Q: What surface does this minibinder cover? Its target is a putative PIN family toxin component of a toxin-antitoxin system from Pseudomonadota.

Target sequence: MRTPGIRVVIDTNVWISGLTSLAGAPAQITRKVIRHCQPVFSEATFDELKDRLWRPKFDRYISMDQRHALLADLDAVAHWVKVKPEIAAEALCRDVDDDKFLHAALAAQPAWLVTGDKDLLVLAQDMAPANVTIVSPADALASSLLRASAPFAHR

Starting binder: MKKTEPVTEEDRAFLRRVEAATDRLKEETKGMPELEQGQKFFQTMWGIASEIDDFSELQEDVFAVAFEKIDRGEPAIEAMRKALEEAKKEYPQ

Structure prediction before any mutation:
Amino acid sequence: MRTPGIRVVIDTNVWISGLTSLAGAPAQITRKVIRHCQPVFSEATFDELKDRLWRPKFDRYISMDQRHALLADLDAVAHWVKVKPEIAAEALCRDVDDDKFLHAALAAQPAWLVTGDKDLLVLAQDMAPANVTIVSPADALASSLLRASAPFAHR
Amino acid sequence: MKKTEPVTEEDRAFLRRVEAATDRLKEETKGMPELEQGQKFFQTMWGIASEIDDFSELQEDVFAVAFEKIDRGEPAIEAMRKALEEAKKEYPQ
Repeated sequence: MRTPGIRVVIDTNVWISGLTSLAGAPAQITRKVIRHCQPVFSEATFDELKDRLWRPKFDRYISMDQRHALLADLDAVAHWVKVKPEIAAEALCRDVDDDKFLHAALAAQPAWLVTGDKDLLVLAQDMAPANVTIVSPADALASSLLRASAPFAHR
Repeated sequence: MKKTEPVTEEDRAFLRRVEAATDRLKEETKGMPELEQGQKFFQTMWGIASEIDDFSELQEDVFAVAFEKIDRGEPAIEAMRKALEEAKKEYPQ
């Protein structure tokens, strides 16, 4: 019995914090999403994660081999979306560098976007009609939806 | 002091596992460069943390205290030993 979990876009900062912090809300939510949900990537969001993860400041935590293994594991479980050009051209967030996460969530709708970025969080009401739920890592972790992801789909 | 959750058998098993892993790492990484020691420490603790679905207050505190010390420049193994000592004091066994 394989029931797809909910689709979740995680912003790059939450991924990085989760992979370099063992027990905080970012770490716990990223593990829960990998284990019980469908992490969503577009080419743009995956490329940004790879670029950030290769920064030298993480060398004391993660070797190059571990970085490659982490990306391979994420790629293997991810739900990949192709963002249509008309969506990719939309300016949605005050910081245009954050548009890629909204674009990926729209392409994957219904979807969650987990972010600590206030410029994304303020868009939660605007994105709800498009079935995109924007939440902080702490609120996502507290959500009963993640704890019930498999049962809700077929129960 | 705000350590409000009771200590569970799962918490005690966690402390034993982290302590044993830390002792093993001390032995296995003796003589290695500090950077390599840190990477092996992180890999080992990441493995332990990945098996936990819902962290207790004690489990979160152990990792948080250890990483706070590491961020300030303490060697990883020493930082975890101190974090374990603090947890044993703050949470009645």

A: Two binder helices cover the target's Leu22 loop and the region around its Tyr61, while the loop between them reaches target Lys32. Every structure and outcome here is predicted rather than measured. Each trial edits the parent sequence, meaning the best binder so far.

Q: What do Met45Arg and Glu60Leu do?

A: They are predicted to destabilize the complex greatly. In the parent, Met45 rests on target Leu22 and Glu60 hydrogen-bonds to target Gln28. The variant cannot be placed reliably, perhaps because it puts charge against a leucine and removes a hydrogen-bonding group.

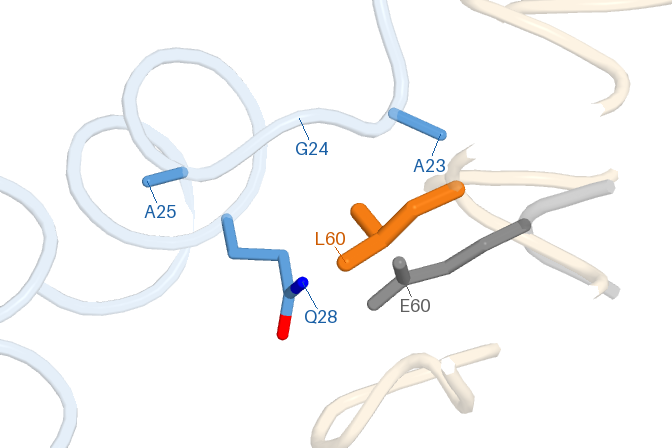
Glu60Leu is shown near target Gly24 and Gln28, with the old side chain gray, the new one orange and target residues blue. Only one of the repeated predictions is pictured each time, with dashes for its possible hydrogen bonds; the discussion ignores those that don't recur across predictions.

Q: How about Gln39Thr with Phe42Trp?

A: The modelled interface deteriorates. Thr39 lacks glutamine's hydrogen bond to the target's Asp59 backbone. Trp42 keeps target Tyr61 but trades Thr20 and Leu22 for Ile62 and Leu70, and binder Met45 also leaves Leu22. Contacts gained elsewhere apparently cannot compensate.

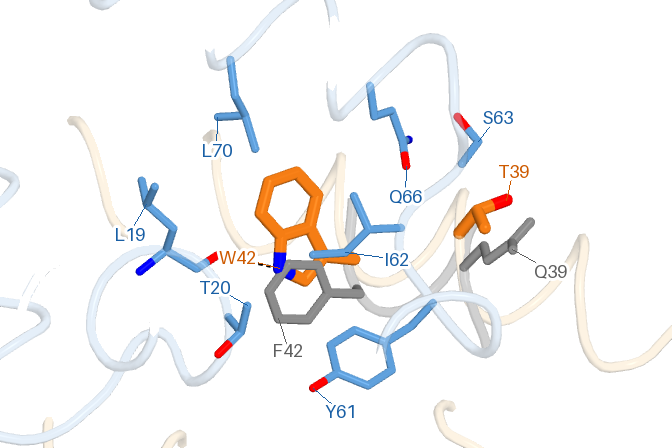
Gln39Thr and Phe42Trp appear with target Thr20, Tyr61, Ile62 and Leu70.

Q: And Gln39Val with Phe55Ser?

A: This is a far poorer predicted binder, with no dependable placement. Valine cannot reproduce the Gln39 side-chain hydrogen bond, and serine removes the ring that the binder's loop lays against target Ala23 and Gln28. Either loss could matter.

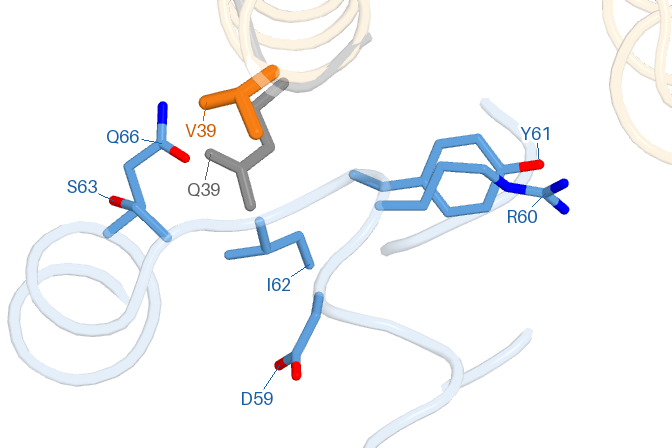
Gln39Val is shown beside target Asp59, Ile62 and Ser63.

Q: What happens with Leu35Lys and Phe42Val?

A: They are predicted to diminish binding. Lys35 still touches target Asp59 but leaves Arg60. Val42 retains only target Tyr61, losing Thr20 and Leu22, which suggests that valine is too small to span both patches.

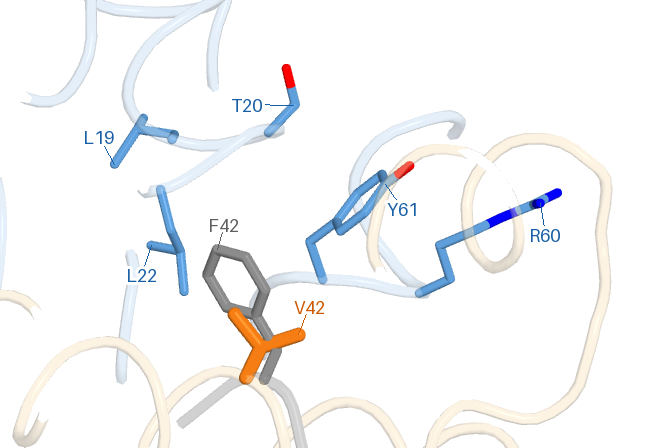
Phe42Val appears with target Thr20, Leu22 and Tyr61.

Q: What about Leu35Asp and Phe67Asp?

A: The modelled interface improves greatly, and this becomes the parent sequence. Phe67 lay against target Tyr61; Asp67 instead hydrogen-bonds to the target backbone at Leu22 and Ala23. Backbone NH groups suit a carboxylate, and binder Trp46 and Asp53 gain polar contacts too. These gains may outweigh Asp35 sitting near the like-charged target Asp59, though neither edit is tested alone.

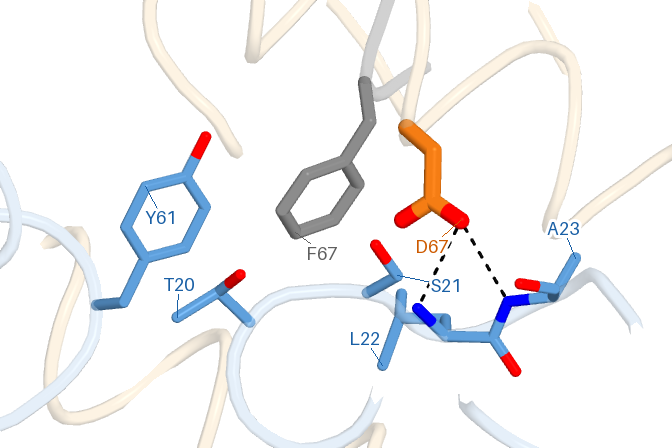
Phe67Asp is shown with target Ser21, Leu22, Ala23 and Tyr61.

Q: How do Gly38Trp and Ile70Trp fare?

A: They are inferior by the score. Gly38 only grazes target Arg60, whereas Trp38 lies against Arg60 and Tyr61. Trp70 adds contact with target Leu22, but binder Gln39 loses target Ile62. The contacts do not clearly explain the decline.

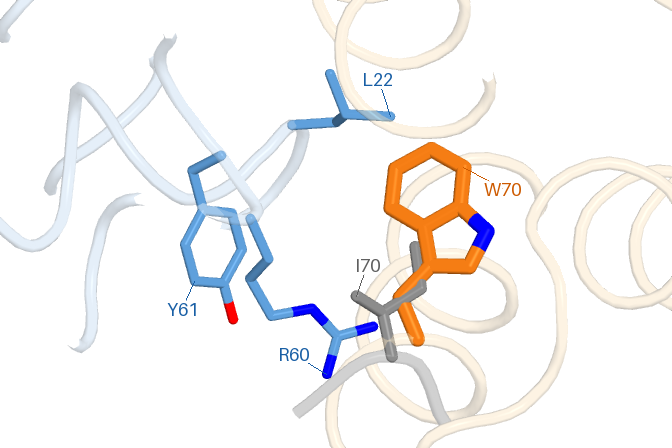
Ile70Trp appears beside target Leu22, Arg60 and Tyr61.

Q: And Gln43Met with Phe63Val?

A: The pair is predicted to diminish binding sharply. Met43 touches target Gln66 without glutamine's hydrogen bond. Val63 still meets target Leu22 and Ala23, but probably covers them less fully than an aromatic ring.

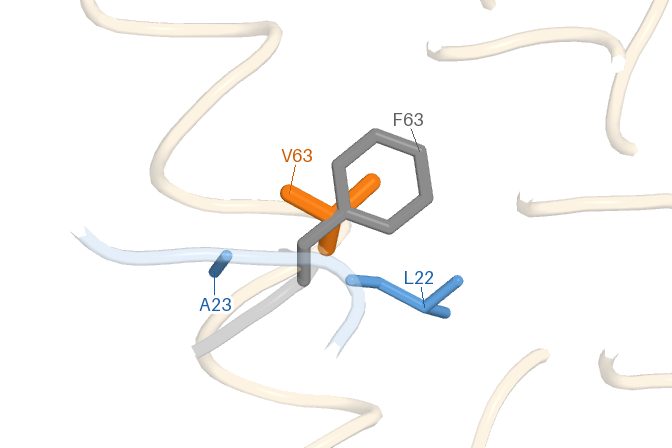
Phe63Val is shown against target Leu22 and Ala23.

Q: What follows from Glu60Ile and Arg72Trp?

A: A much poorer predicted binder, whose position is uncertain. Isoleucine cannot make Glu60's hydrogen bonds to target Gln28 and the Gly24 backbone. Binder Arg72 has no consistent target partner, so position 60 is the likelier cause, although an effect on the fold is possible.

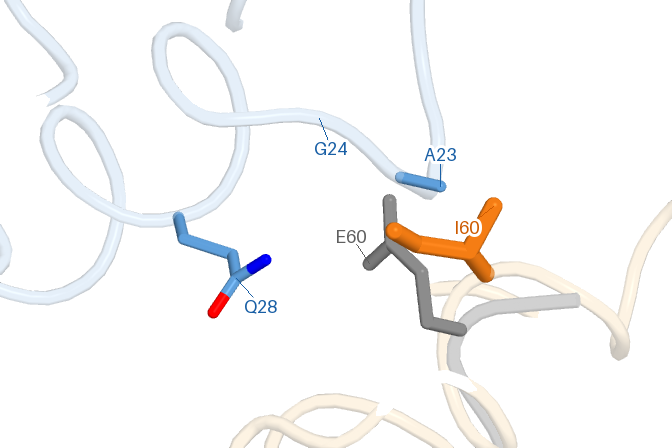
Glu60Ile is overlaid on the parent's pose near target Gly24 and Gln28.

Q: What about Asp54Thr and Ile70Val?

A: Predicted binding is essentially unchanged, so the parent stays. Thr54 gives up a salt bridge to target Arg147 and only brushes Lys32. Val70 keeps the backbone hydrogen bond to target Arg60 and adds contact with Tyr61. The effects may be small or may cancel.

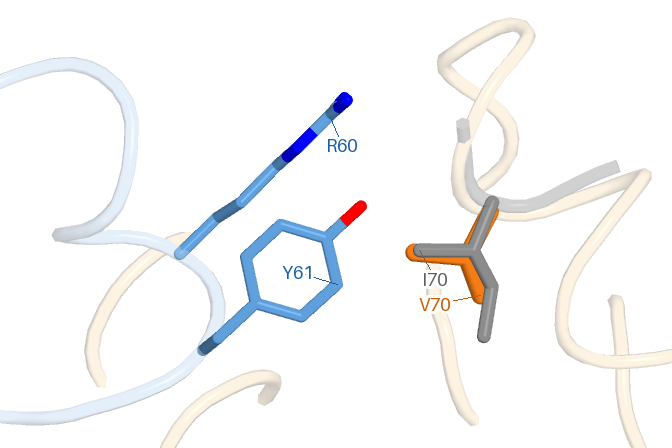
Ile70Val appears with target Arg60 and Tyr61.

Q: And Trp46Met with Ala49Glu?

A: The modelled interface deteriorates badly. Met46 keeps target Leu19 and Arg31 but loses Leu22 and the hydrogen bond to the Gly18 backbone. Glu49 turns alanine's contact with target Arg31 into a salt bridge, which seemingly cannot replace tryptophan's broad ring and NH donor.

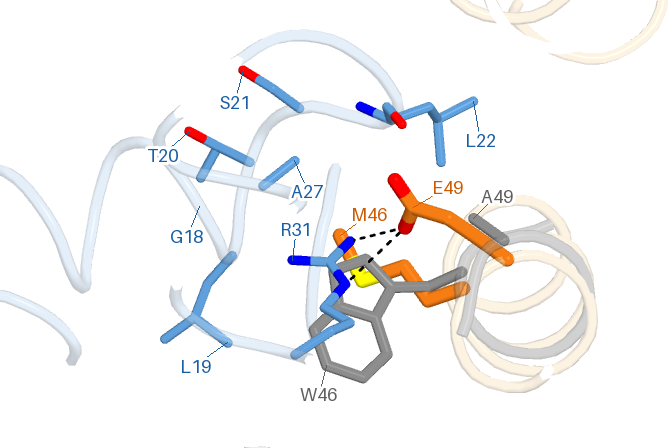
Trp46Met and Ala49Glu are shown with target Gly18, Leu19, Leu22 and Arg31.

Q: What do Phe42Trp and Phe63Tyr give?

A: They are predicted to destabilize the complex. Trp42 adds target Leu19 and Thr20, hydrogen-bonding to the Leu19 backbone, while Tyr63 keeps target Leu22 and Ala23. These contacts leave the result unexplained; crowding or a buried hydroxyl is conceivable.

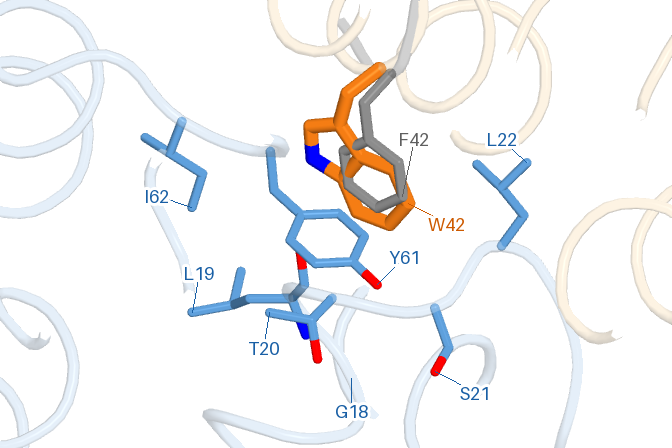
Phe42Trp appears among target Leu19, Thr20, Leu22 and Tyr61.

Q: How about Asp35Glu and Phe41Leu?

A: They are predicted to boost binding, and both enter the parent sequence. Glu35 shifts contact from target Arg60 to Asp59, still close to like charge. Leu41 loses phenylalanine's contact with target Leu22. Neither change obviously helps directly, but binder Trp46 gains a hydrogen bond to the target's Ser21 backbone and binder Gln43 settles against target Gln66, suggesting that neighbours fit better.

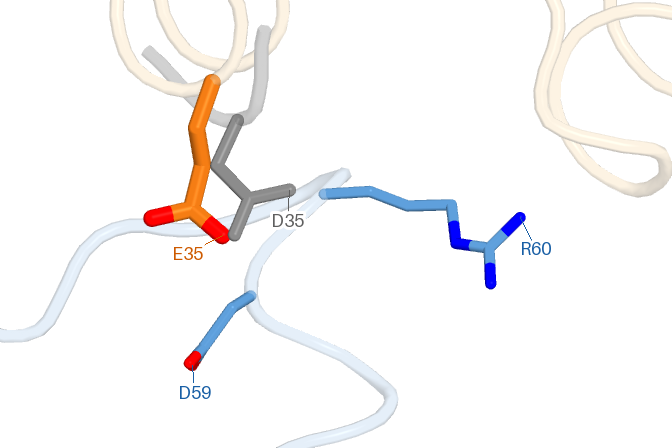
Asp35Glu is shown beside target Asp59 and Arg60.

Q: What happens with Ser50Trp and Met80Trp?

A: The variant is far inferior by the score. Trp50 adds target Ile34 to serine's contacts, and Trp80 meets target Leu22 more fully than methionine. However, binder Phe42, Met45 and Trp46 lose their respective links to target Leu19, Leu22 and Gly18, so the added bulk may unseat the helix.

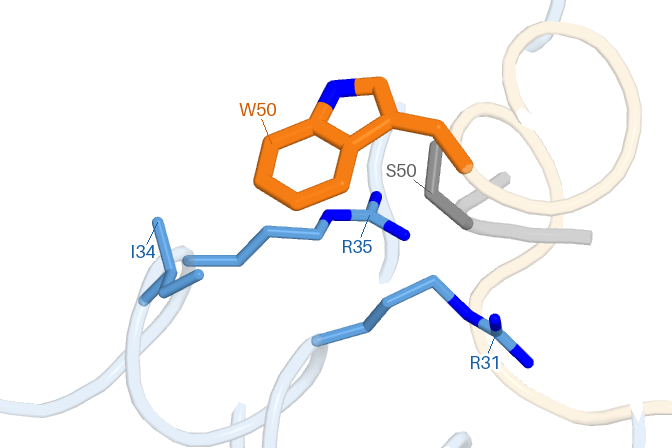
Ser50Trp appears with target Arg31, Ile34 and Arg35.

Q: And Gln39Arg with Phe42Asn?

A: They are predicted to destabilize the complex severely. Arg39 preserves the hydrogen bond to the target's Asp59 backbone. Phe42 spans target Leu19 through Leu22 and Tyr61, whereas small, polar Asn42 only skims the surface, and binder Trp46 loses its hydrogen bonds. Lost aromatic packing is the likelier explanation.

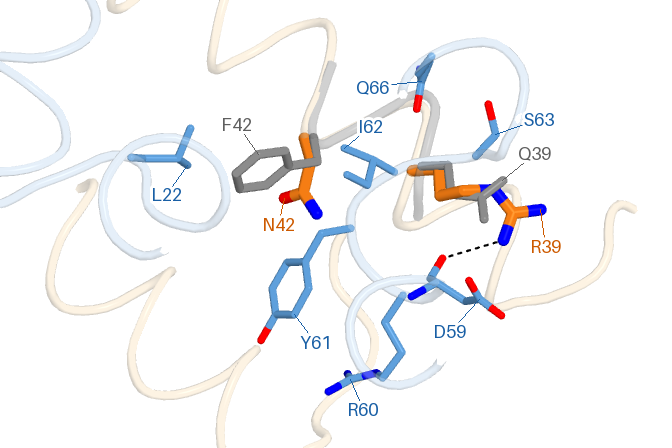
Gln39Arg and Phe42Asn are shown with target Leu22, Asp59 and Tyr61.

Q: How do Ser50Met and Asp67Glu compare?

A: They make a poorer predicted binder. Met50 adds contact with target Ile34, while Glu67 keeps the hydrogen bond to target Leu22 but loses that to Ala23. Binder Trp46 again loses its hydrogen bonds. Glutamate may be too long for this loop, or methionine may shift the helix.

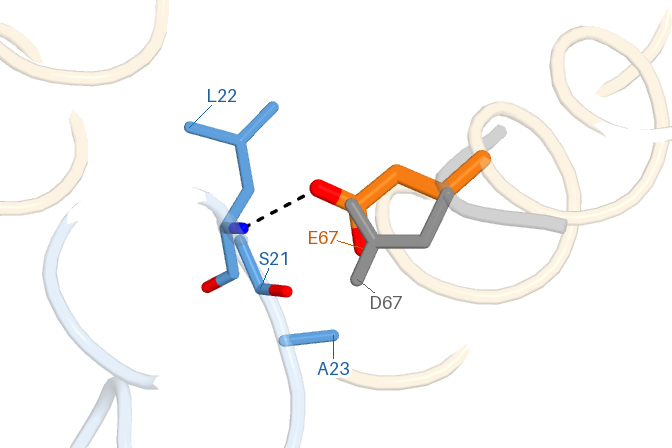
Asp67Glu appears beside target Ser21, Leu22 and Ala23.

Q: What about Gln39His and Asp54Trp?

A: The modelled interface deteriorates. His39 retains glutamine's contacts and adds target Arg60, Tyr61 and Gln66. Trp54 exchanges a salt bridge with target Lys32 for packing against Lys32, Leu141 and Arg147. An acid may suit that basic patch better, though histidine could share the blame.

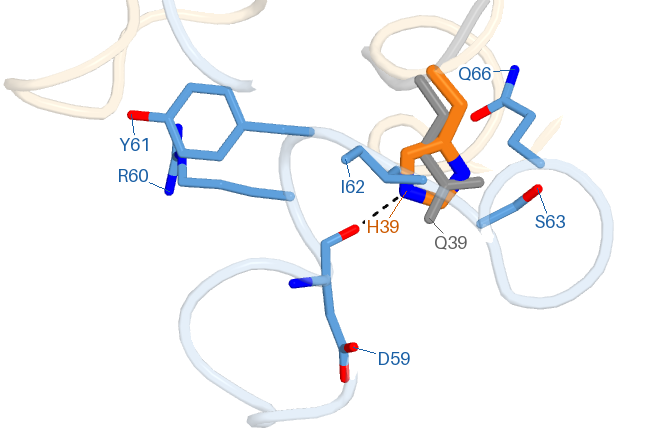
Gln39His is shown with target Asp59, Arg60, Tyr61 and Gln66.

Q: And Asp53Tyr with Phe55Gln?

A: They are predicted to diminish binding greatly, and no trustworthy arrangement emerges. The parent's Asp53 forms a salt bridge with target Arg35 and a hydrogen bond with His36, while its Phe55 leans on target Gln28. Removing both charge and ring plausibly loosens the binder's loop.

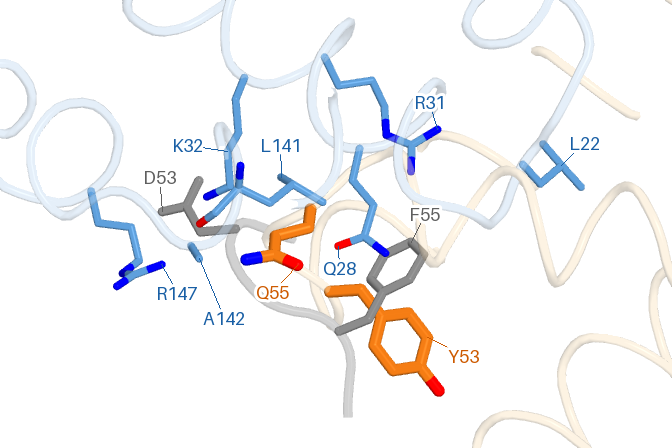
Asp53Tyr and Phe55Gln are overlaid on the parent's pose near target Gln28, Arg31 and Lys32.

Q: What do Phe55Leu and Asp71Glu do?

A: The modelled interface holds about level, and the parent stays. Leu55 maintains contact with target Gln28, suggesting that another sizeable hydrophobic group can serve. Glu71 keeps the backbone hydrogen bond to target Arg60 but loses the bond to Tyr61.

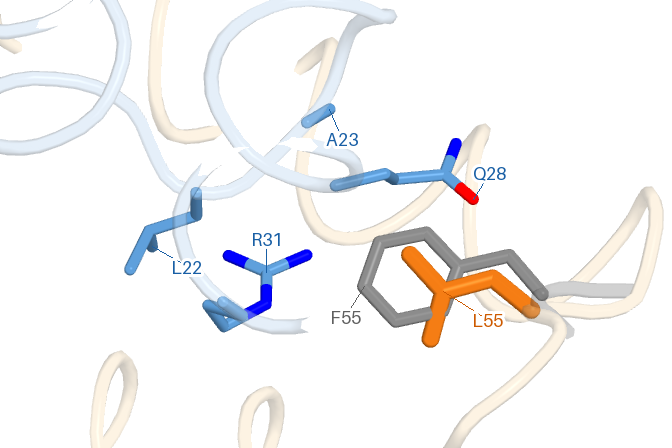
Phe55Leu appears with target Ala23, Gln28 and Arg31.

Q: Which design is best overall?

A: The one carrying Leu35Glu, Phe41Leu and Phe67Asp, a far better predicted binder than the start.

Final binder: MKKTEPVTEEDRAFLRRVEAATDRLKEETKGMPEEEQGQKLFQTMWGIASEIDDFSELQEDVFAVADEKIDRGEPAIEAMRKALEEAKKEYPQ

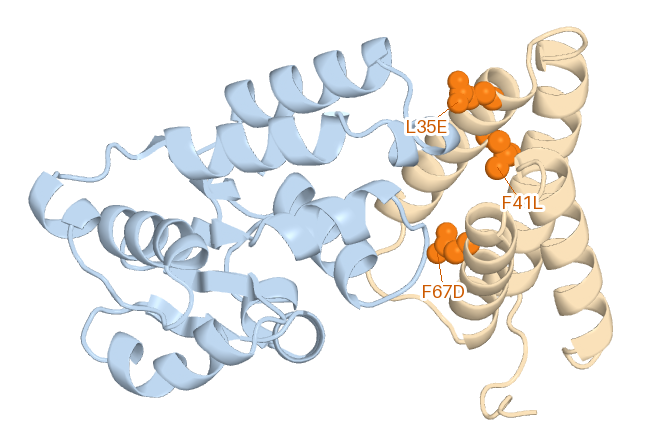
The final complex shows the target pale blue, the binder pale orange and side chains that differ from the start as orange spheres.

Q: What does this target want from a binder?

A: The predictions favor hydrophobic cover around target Leu22, combined with hydrogen bonds to the nearby backbone. On the binder, Phe42, Met45, Trp46 and Phe63 supply the cover, while Trp46, Glu60 and the short acid Asp67 supply the bonds. Binder Gln39 and Gln43 offer polar partners to target Asp59 and Gln66, and binder Asp53 complements target Arg35.

Binder position 55 appears to accept leucine and position 70 valine, while Glu35 and Leu41 are favored as a pair. The predictions disfavor shrinking or enlarging binder Phe42, making position 60 hydrophobic, making 55 polar, or adding bulk at 50, even with the extra contact it brings. Because the edits come in pairs, each single-position preference remains an inference.